The target is a bacterial thioredoxin-dependent peroxiredoxin.

Target sequence: MTPETVRPPAVGTIAPDFTLQSTIGEPVTLSSFRGYTNVLVAFFPLAFSSTCTAELCDMGTEFDQFVGRGAKLLPVSVDSTYSLVEYKKKYNMPFEMLSDFKREASRAYGVLIEDRFYSNRAYFLVDKNGIVRWSHIEDNPGVKRGNRELLVAIDGLE

Starting binder sequence: DEWFEKKLKKYPNAVFDFDEEKDEGEISFFDKDLNLKEIATVSRKDFLKYYLQYGKEMEKEWLAQ

The two are predicted to dock like this:
């Protein structure tokens, strides 16, 4: 019997689409970026944890470097939209965050930690054609990736 | 303070939802097999307090690996 767990999308495949509520008050659909911009989808476990905050604040500090490379940064967690809005306010984060409250995107990307109801820390770089060009899934939620590694992956697109 | 900690010891998984229309938070507690065991309604202030505490408890697990 194969578990219901979905394997993460492989590099070279179409990224699973999603439409999620966001911290700016309107839904965001991943496929709406096709033809326009590369997207870094950054799953994180839970808002307000120190590991997640360190990661997201680092991304915020270097936000102009992501924008300057033509990349849209989309952090995603299972937190309610309310919690993410409060999180963005508290740390003055310059990017939208997406609420995967129903766990549908985390499950489709194979990064949901099923027995805890939250996502592992994982990154999927999706190009303008909707194709996963780079990805990384951490061994556990306590491990995070430095911004330089993310920016290098984005530079690899062109 | 002690109420939420006792609930997490008994039911280690929680889902936090906030109803903006009612101005109320809802915490659903699940057992280790992911069966829903209890639902608590909390104020806006308490919702954020318990959510912060939940994040701290989960992070302890992450760092212990």

All structures and binding effects here are computed predictions, so experiments might show something different.

## Step 1: Gly55Ser

Is binding predicted to be tighter or looser after Gly55Ser in the binder?

Result: Tighter. Gly55, in the binder's second helix, only grazes the target's Ser49. Serine hydrogen bonds to the backbone of the target's Ala47 and Ser49, and binder Tyr51 also gains a bond to the Ala47 backbone. A small hydroxyl seems well suited to this loop's available backbone groups. The variant becomes the best design so far.

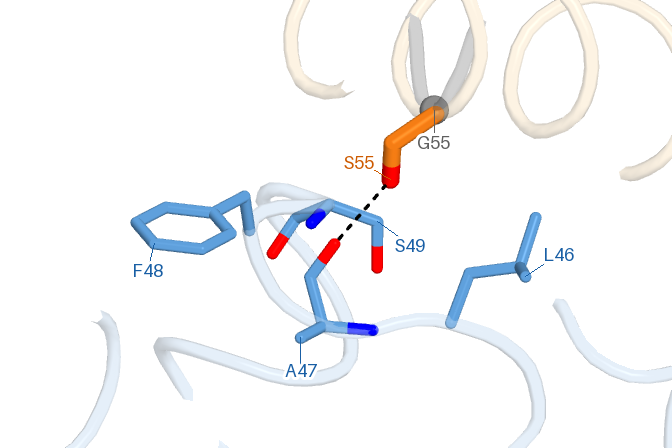
Gly55Ser beside target Leu46, Ala47, Phe48 and Ser49, with the old side chain gray, the new one orange and target residues blue. Only one of the repeated predictions is pictured each time, with dashes for its possible hydrogen bonds; some don't hold up in repeat predictions, and the text doesn't count them.

## Step 2: Glu61Ala

Does the model expect Glu61Ala to favour or disfavour complex formation?

Result: Disfavour it. Glu61, further along the same helix, forms a salt bridge with the target's Arg116. Alanine is short and uncharged and makes no lasting contact, so the lost charge pair probably explains the decline in this design. Glu61 stays.

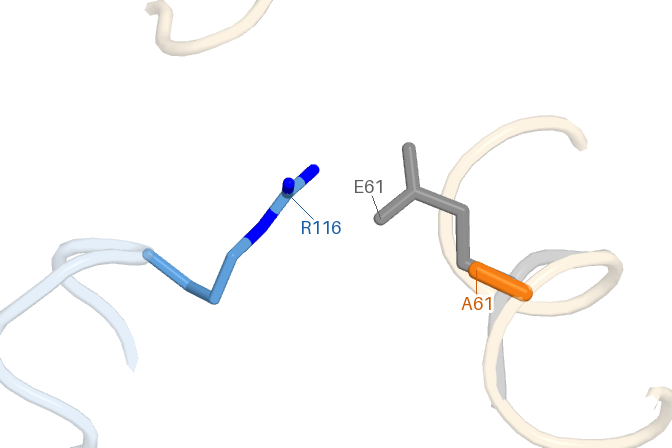
Glu61Ala and the target's Arg116.

## Step 3: Glu59Asp

Going by the prediction, is the Glu59Asp variant worth pursuing for binding?

Result: Yes, it is expected to bind better. Glu59, in the second helix, hydrogen bonds to the side chains and backbone of the target's Ser50 and Thr51. Aspartate keeps the backbone bonds and the Thr51 side-chain bond, but trades Ser50's side chain for Ser49's.

Elsewhere in the binder, Ser55 settles against Ser49 and Trp62 gains a backbone hydrogen bond to the target's Asn140, while Tyr51 loses its bond to Ala47. The shorter acid may let the helix sit more snugly. Asp59 is carried forward.

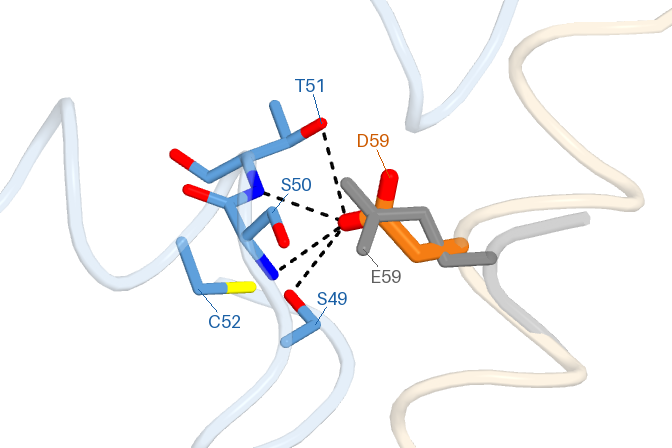
Glu59Asp with the target's Ser49, Ser50, Thr51 and Cys52.

## Step 4: Val15Met

What is Val15Met likely to do to predicted binding?

Result: Likely diminish it sharply. Val15, on the binder's first strand, rests against the target's Phe101. Methionine keeps that contact and also reaches the target's Arg103 and Phe117, so the contacts do not explain the drop. Compact, branched valine may simply support the strand better, and it is retained.

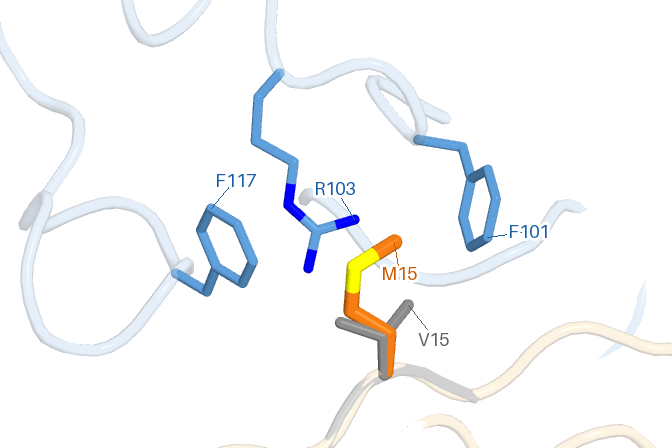
Val15Met near the target's Phe101, Arg103 and Phe117.

## Step 5: Trp62Tyr

What is the computed call on Trp62Tyr: keep, cut or indifferent?

Result: Cut; predicted binding worsens greatly. Trp62, late in the second helix, nestles among the target's Pro45, Leu46, Ser49, Cys52, Tyr118 and Pro141, and hydrogen bonds to Tyr118. With tyrosine, the model cannot place the binder reliably, so the new contacts are unknown. A smaller ring plausibly fails to fill this largely nonpolar pocket.

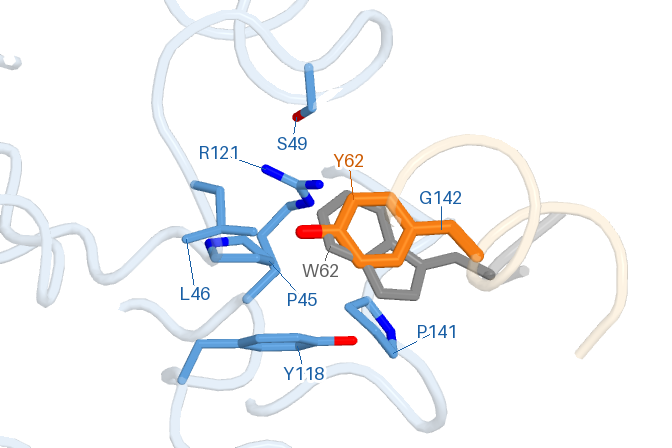
Trp62Tyr with target residues including Pro45, Leu46, Tyr118 and Pro141.

## Step 6: Leu34Tyr

Is modelled binding tighter or looser after Leu34Tyr?

Result: Neither, really. Leu34, in a binder loop, touches the target's Asp115 and Phe117. Tyrosine keeps Phe117, leaves Asp115 and hydrogen bonds to the side chain and backbone of the target's Glu114. The new bonds may only replace those made with water. Leucine stays.

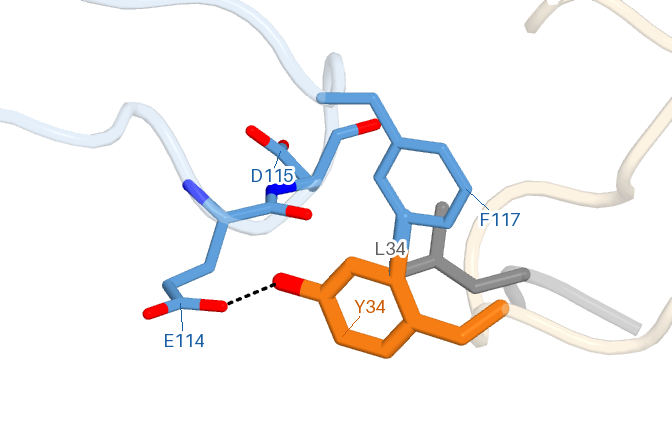
Leu34Tyr beside the target's Glu114, Asp115 and Phe117.

## Step 7: Phe18Ile

Is complex formation predicted to be favoured or disfavoured by Phe18Ile?

Result: Disfavoured. Both side chains meet the target's Tyr82 from the binder's first strand, but isoleucine offers no flat aromatic face. Among other shifts, binder Leu48 leaves the target's Tyr82 and Glu86 for Phe48. Poorer packing around Tyr82 is a plausible cause, and Phe18 remains.

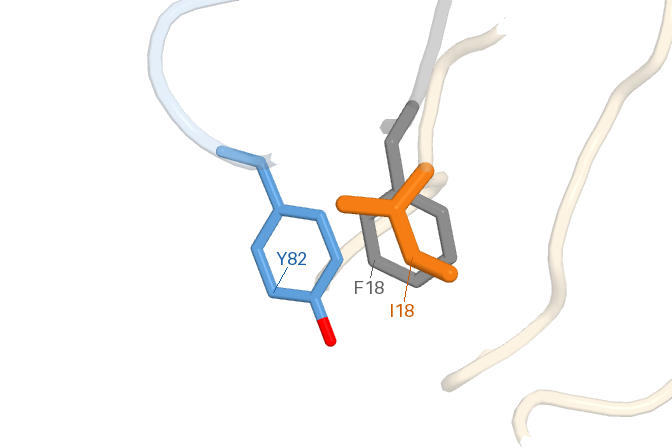
Phe18Ile and the target's Tyr82.

## Step 8: Asn13Gln

Does the model make Asn13Gln look worth pursuing for binding?

Result: No, it is expected to bind much worse. Asn13, on the first strand, hydrogen bonds to the target's Arg116 and the backbone of Asp115. Glutamine holds Arg116 but misses Asp115. Binder Pro12 also loses its backbone bond to Arg116, and binder Leu48 shifts from the target's Tyr82 to Phe48. The longer amide appears to upset a close fit, so the swap is dropped.

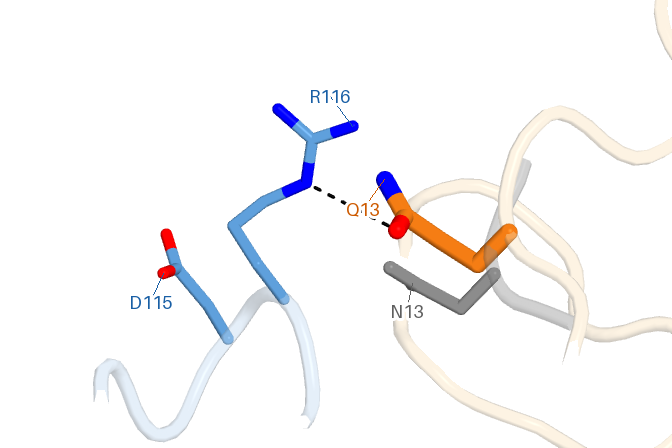
Asn13Gln with the target's Asp115 and Arg116.

## Step 9: Tyr51Lys

What is Tyr51Lys expected to do to binding?

Result: Enhance it greatly, in the model. Tyr51, in the second helix, lies against the target's Ala47, Phe48, Asp79 and Ser83 and hydrogen bonds to Asp79. Lysine keeps only Phe48 and Asp79, but now forms a salt bridge with the acid. Matching that charge seems to matter more than covering surface.

Binder Asp59 and Trp62 gain contact with the target's Thr51 and Gly142, respectively, while Ser55 loses its bond to the Ser49 backbone. This is now the best design so far.

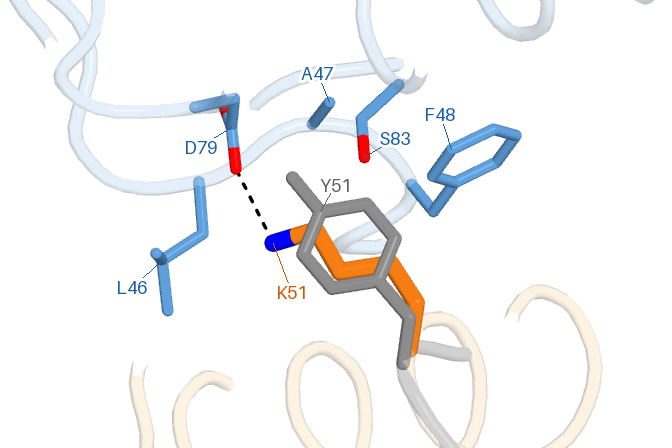
Tyr51Lys among the target's Leu46, Ala47, Phe48, Asp79 and Ser83.

## Step 10: Leu52Trp

On predicted binding, is Leu52Trp a keep, a cut or a matter of indifference?

Result: Indifferent; the prediction is about level. Leucine and tryptophan both lean on the target's Phe48 from the second helix. Binder Lys51 gains a hydrogen bond to the target's Ala47 backbone, without evident benefit. Leucine seems to supply enough nonpolar surface, and it stays.

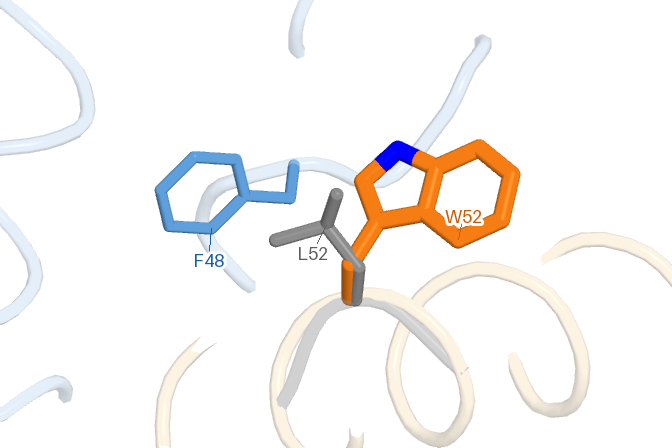
Leu52Trp and the target's Phe48.

## Step 11: Leu34Arg

Should we expect tighter or looser binding after Leu34Arg?

Result: Neither, by the prediction. Arginine touches the target's Asp115 and Phe117 just as leucine does, and forms no salt bridge despite the nearby acids. Together with step 6, this suggests a tolerant loop position. The swap is not adopted.

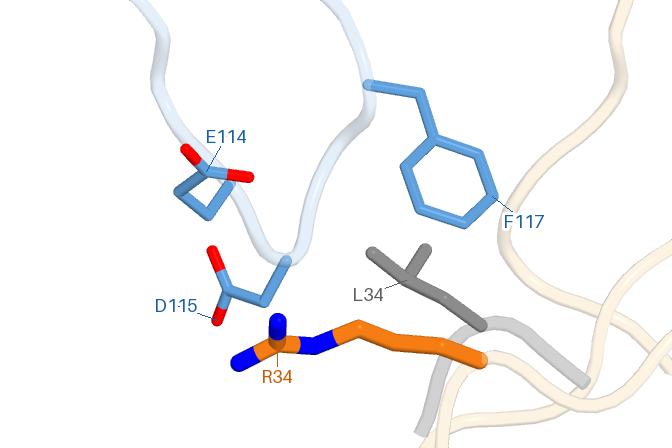
Leu34Arg near the target's Glu114, Asp115 and Phe117.

## Step 12: Glu61Ala

With Asp59 and Lys51 now in the binder, is modelled complex formation favoured or disfavoured by Glu61Ala?

Result: Neither; it is essentially unaffected. Alanine again gives up the salt bridge to the target's Arg116, the same loss that accompanied a decline in step 2. The contacts do not explain the difference, though an interface improved elsewhere may depend less on this pair. The best design so far keeps Glu61.

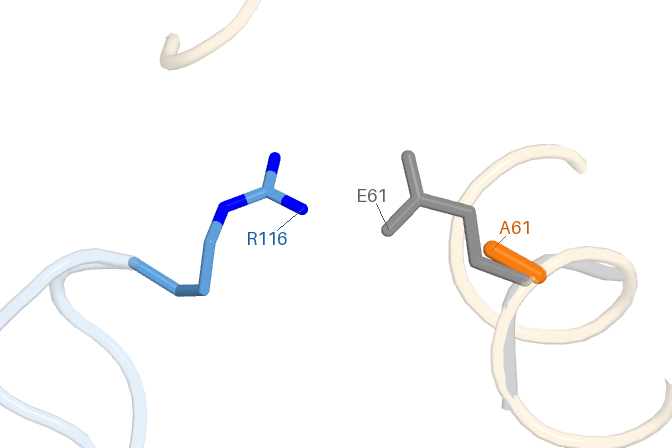
Glu61Ala shown with the target's Arg116.

## Step 13: Ser55Glu

Is the Ser55Glu variant worth pursuing, judging by computed binding?

Result: No, it is predicted to bind far worse. Serine's hydrogen bond to the target's Ala47 backbone disappears. Glutamate presses against the target loop from Leu46 to Ser49 and brings its negative charge close to the target's Asp79. Binder Asp59 also trades its bond to Ser49 for one to Ser50. Repulsion and crowding probably both contribute, and Ser55 stays.

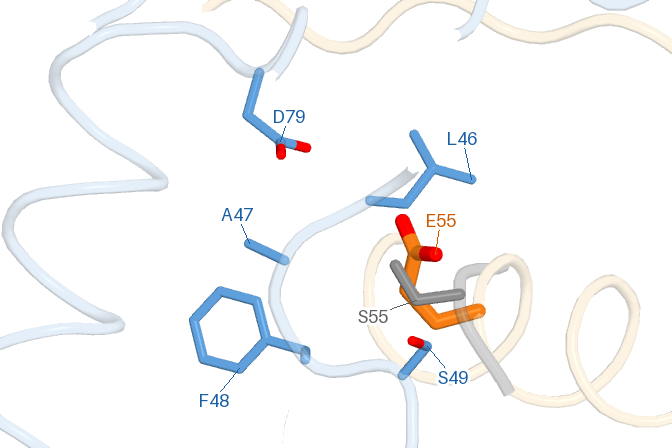
Ser55Glu beside the target's Leu46, Ala47, Phe48, Ser49 and Asp79.

## Step 14: Glu20Trp

What is Glu20Trp likely to do to binding in the model?

Result: Likely very little. Glu20, in a binder loop, touches the target's Tyr82, and tryptophan does the same without finding another partner. With binder Phe18, Arg44 and Phe47 already around that ring, another aromatic may have little to add. Glutamate is retained.

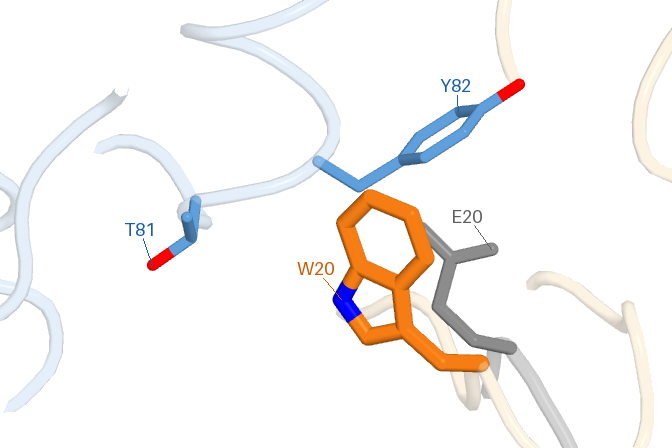
Glu20Trp near the target's Thr81 and Tyr82.

## Step 15: Met58Phe

Which call does the prediction support for Met58Phe: keep, cut or indifferent?

Result: Cut; modelled binding worsens. Met58, in the second helix, fits against the target's Leu46 and Tyr118. Phenylalanine adds the target's Pro45, Ser49 and Pro141, which binder Trp62 already touches. Neighbouring Asp59 loses its hydrogen bonds to the target's Ser49 and Thr51, though it gains one to Ser50. The rigid ring seems to win contact at the expense of that polar network.

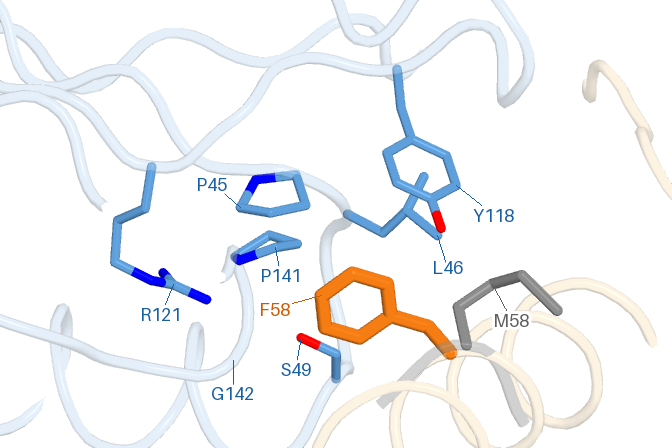
Met58Phe with target residues including Pro45, Leu46, Ser49, Tyr118 and Pro141.

## Step 16: Thr41Arg

Does binding come out tighter or looser in the model after Thr41Arg?

Result: Neither, really. Position 41 lies on the binder's third strand, where neither threonine nor arginine makes lasting contact with the target. The added charge apparently has no partner within reach, and Thr41 stays.

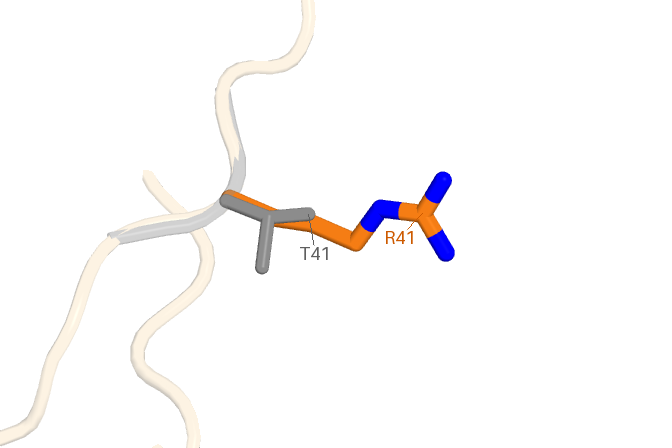
Thr41Arg, with no target residue close enough to be drawn.

## Step 17: Phe47Tyr

Is Phe47Tyr expected to favour or disfavour formation of the complex?

Result: Neither; the prediction hardly moves. Phe47, in the second helix, lies against the target's Tyr82. Tyrosine preserves that contact and adds hydrogen bonds to the target's Ser80 and Ser83. These may just repay the cost of taking the hydroxyl out of water. Phenylalanine remains.

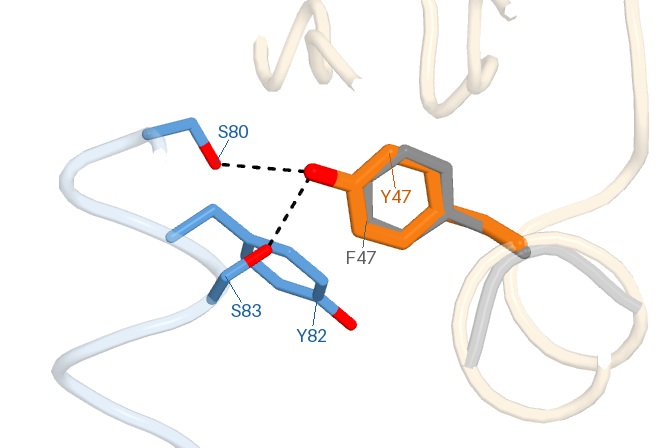
Phe47Tyr with the target's Ser80, Tyr82 and Ser83.

## Step 18: Trp62Gln

As modelled, is the Trp62Gln variant worth pursuing for binding?

Result: No, predicted binding is much weaker. Of all tryptophan's partners on the target, glutamine retains only Pro141, and the hydrogen bonds to Tyr118 and Asn140 vanish. Binder Asp59 also loses its bond to the target's Ser49. Like step 5, this suggests the pocket needs the large indole ring, so Trp62 stays.

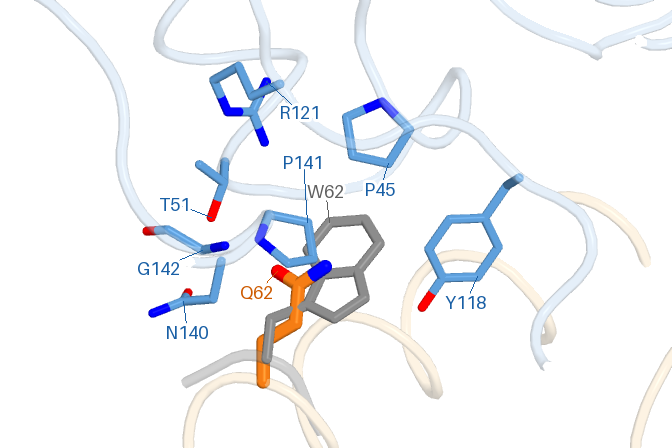
Trp62Gln with target residues including Pro45, Tyr118, Asn140 and Pro141.

## The overall best design

The best design carries Gly55Ser + Glu59Asp + Tyr51Lys, all in the second helix. It is predicted to bind far better than the starting binder, and the model is confident of its interface.

Final binder sequence: DEWFEKKLKKYPNAVFDFDEEKDEGEISFFDKDLNLKEIATVSRKDFLKYKLQYSKEMDKEWLAQ

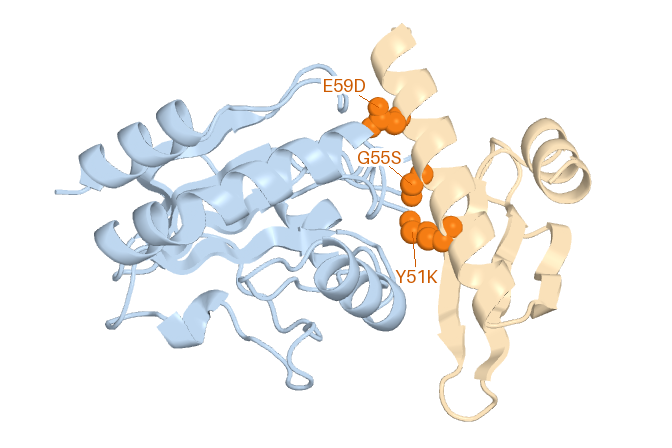
The whole final complex, with the target pale blue, the binder pale orange and the side chains that differ from the start as orange spheres.

## What this target wants from a binder

The predictions favour a helix fitted closely to the target's Pro45 to Cys52 stretch. Binder position 51 does best with a positive lysine facing the target's Asp79, position 55 with a small serine bonding to the loop backbone, and position 59 with a short acid beside the target's Ser49, Ser50 and Thr51. Tryptophan at 62 fills the pocket by the target's Tyr118 and Pro141, with flexible methionine alongside at 58.

Beyond that helix, the model prefers binder Asn13 at the target's Arg116, compact Val15 at Phe101 and aromatic Phe18 at Tyr82. Binder Glu61 pairs with Arg116, but appears dispensable in the improved design. Binder positions 20, 34, 41, 47 and 52 accept the swaps tried with no clear predicted gain.

The predictions argue against shrinking Trp62, placing a long acid at 55 near the target's Asp79, lengthening Asn13 or Val15, removing the ring at 18 or adding one at 58. They favour matched length and charge over extra contact for its own sake.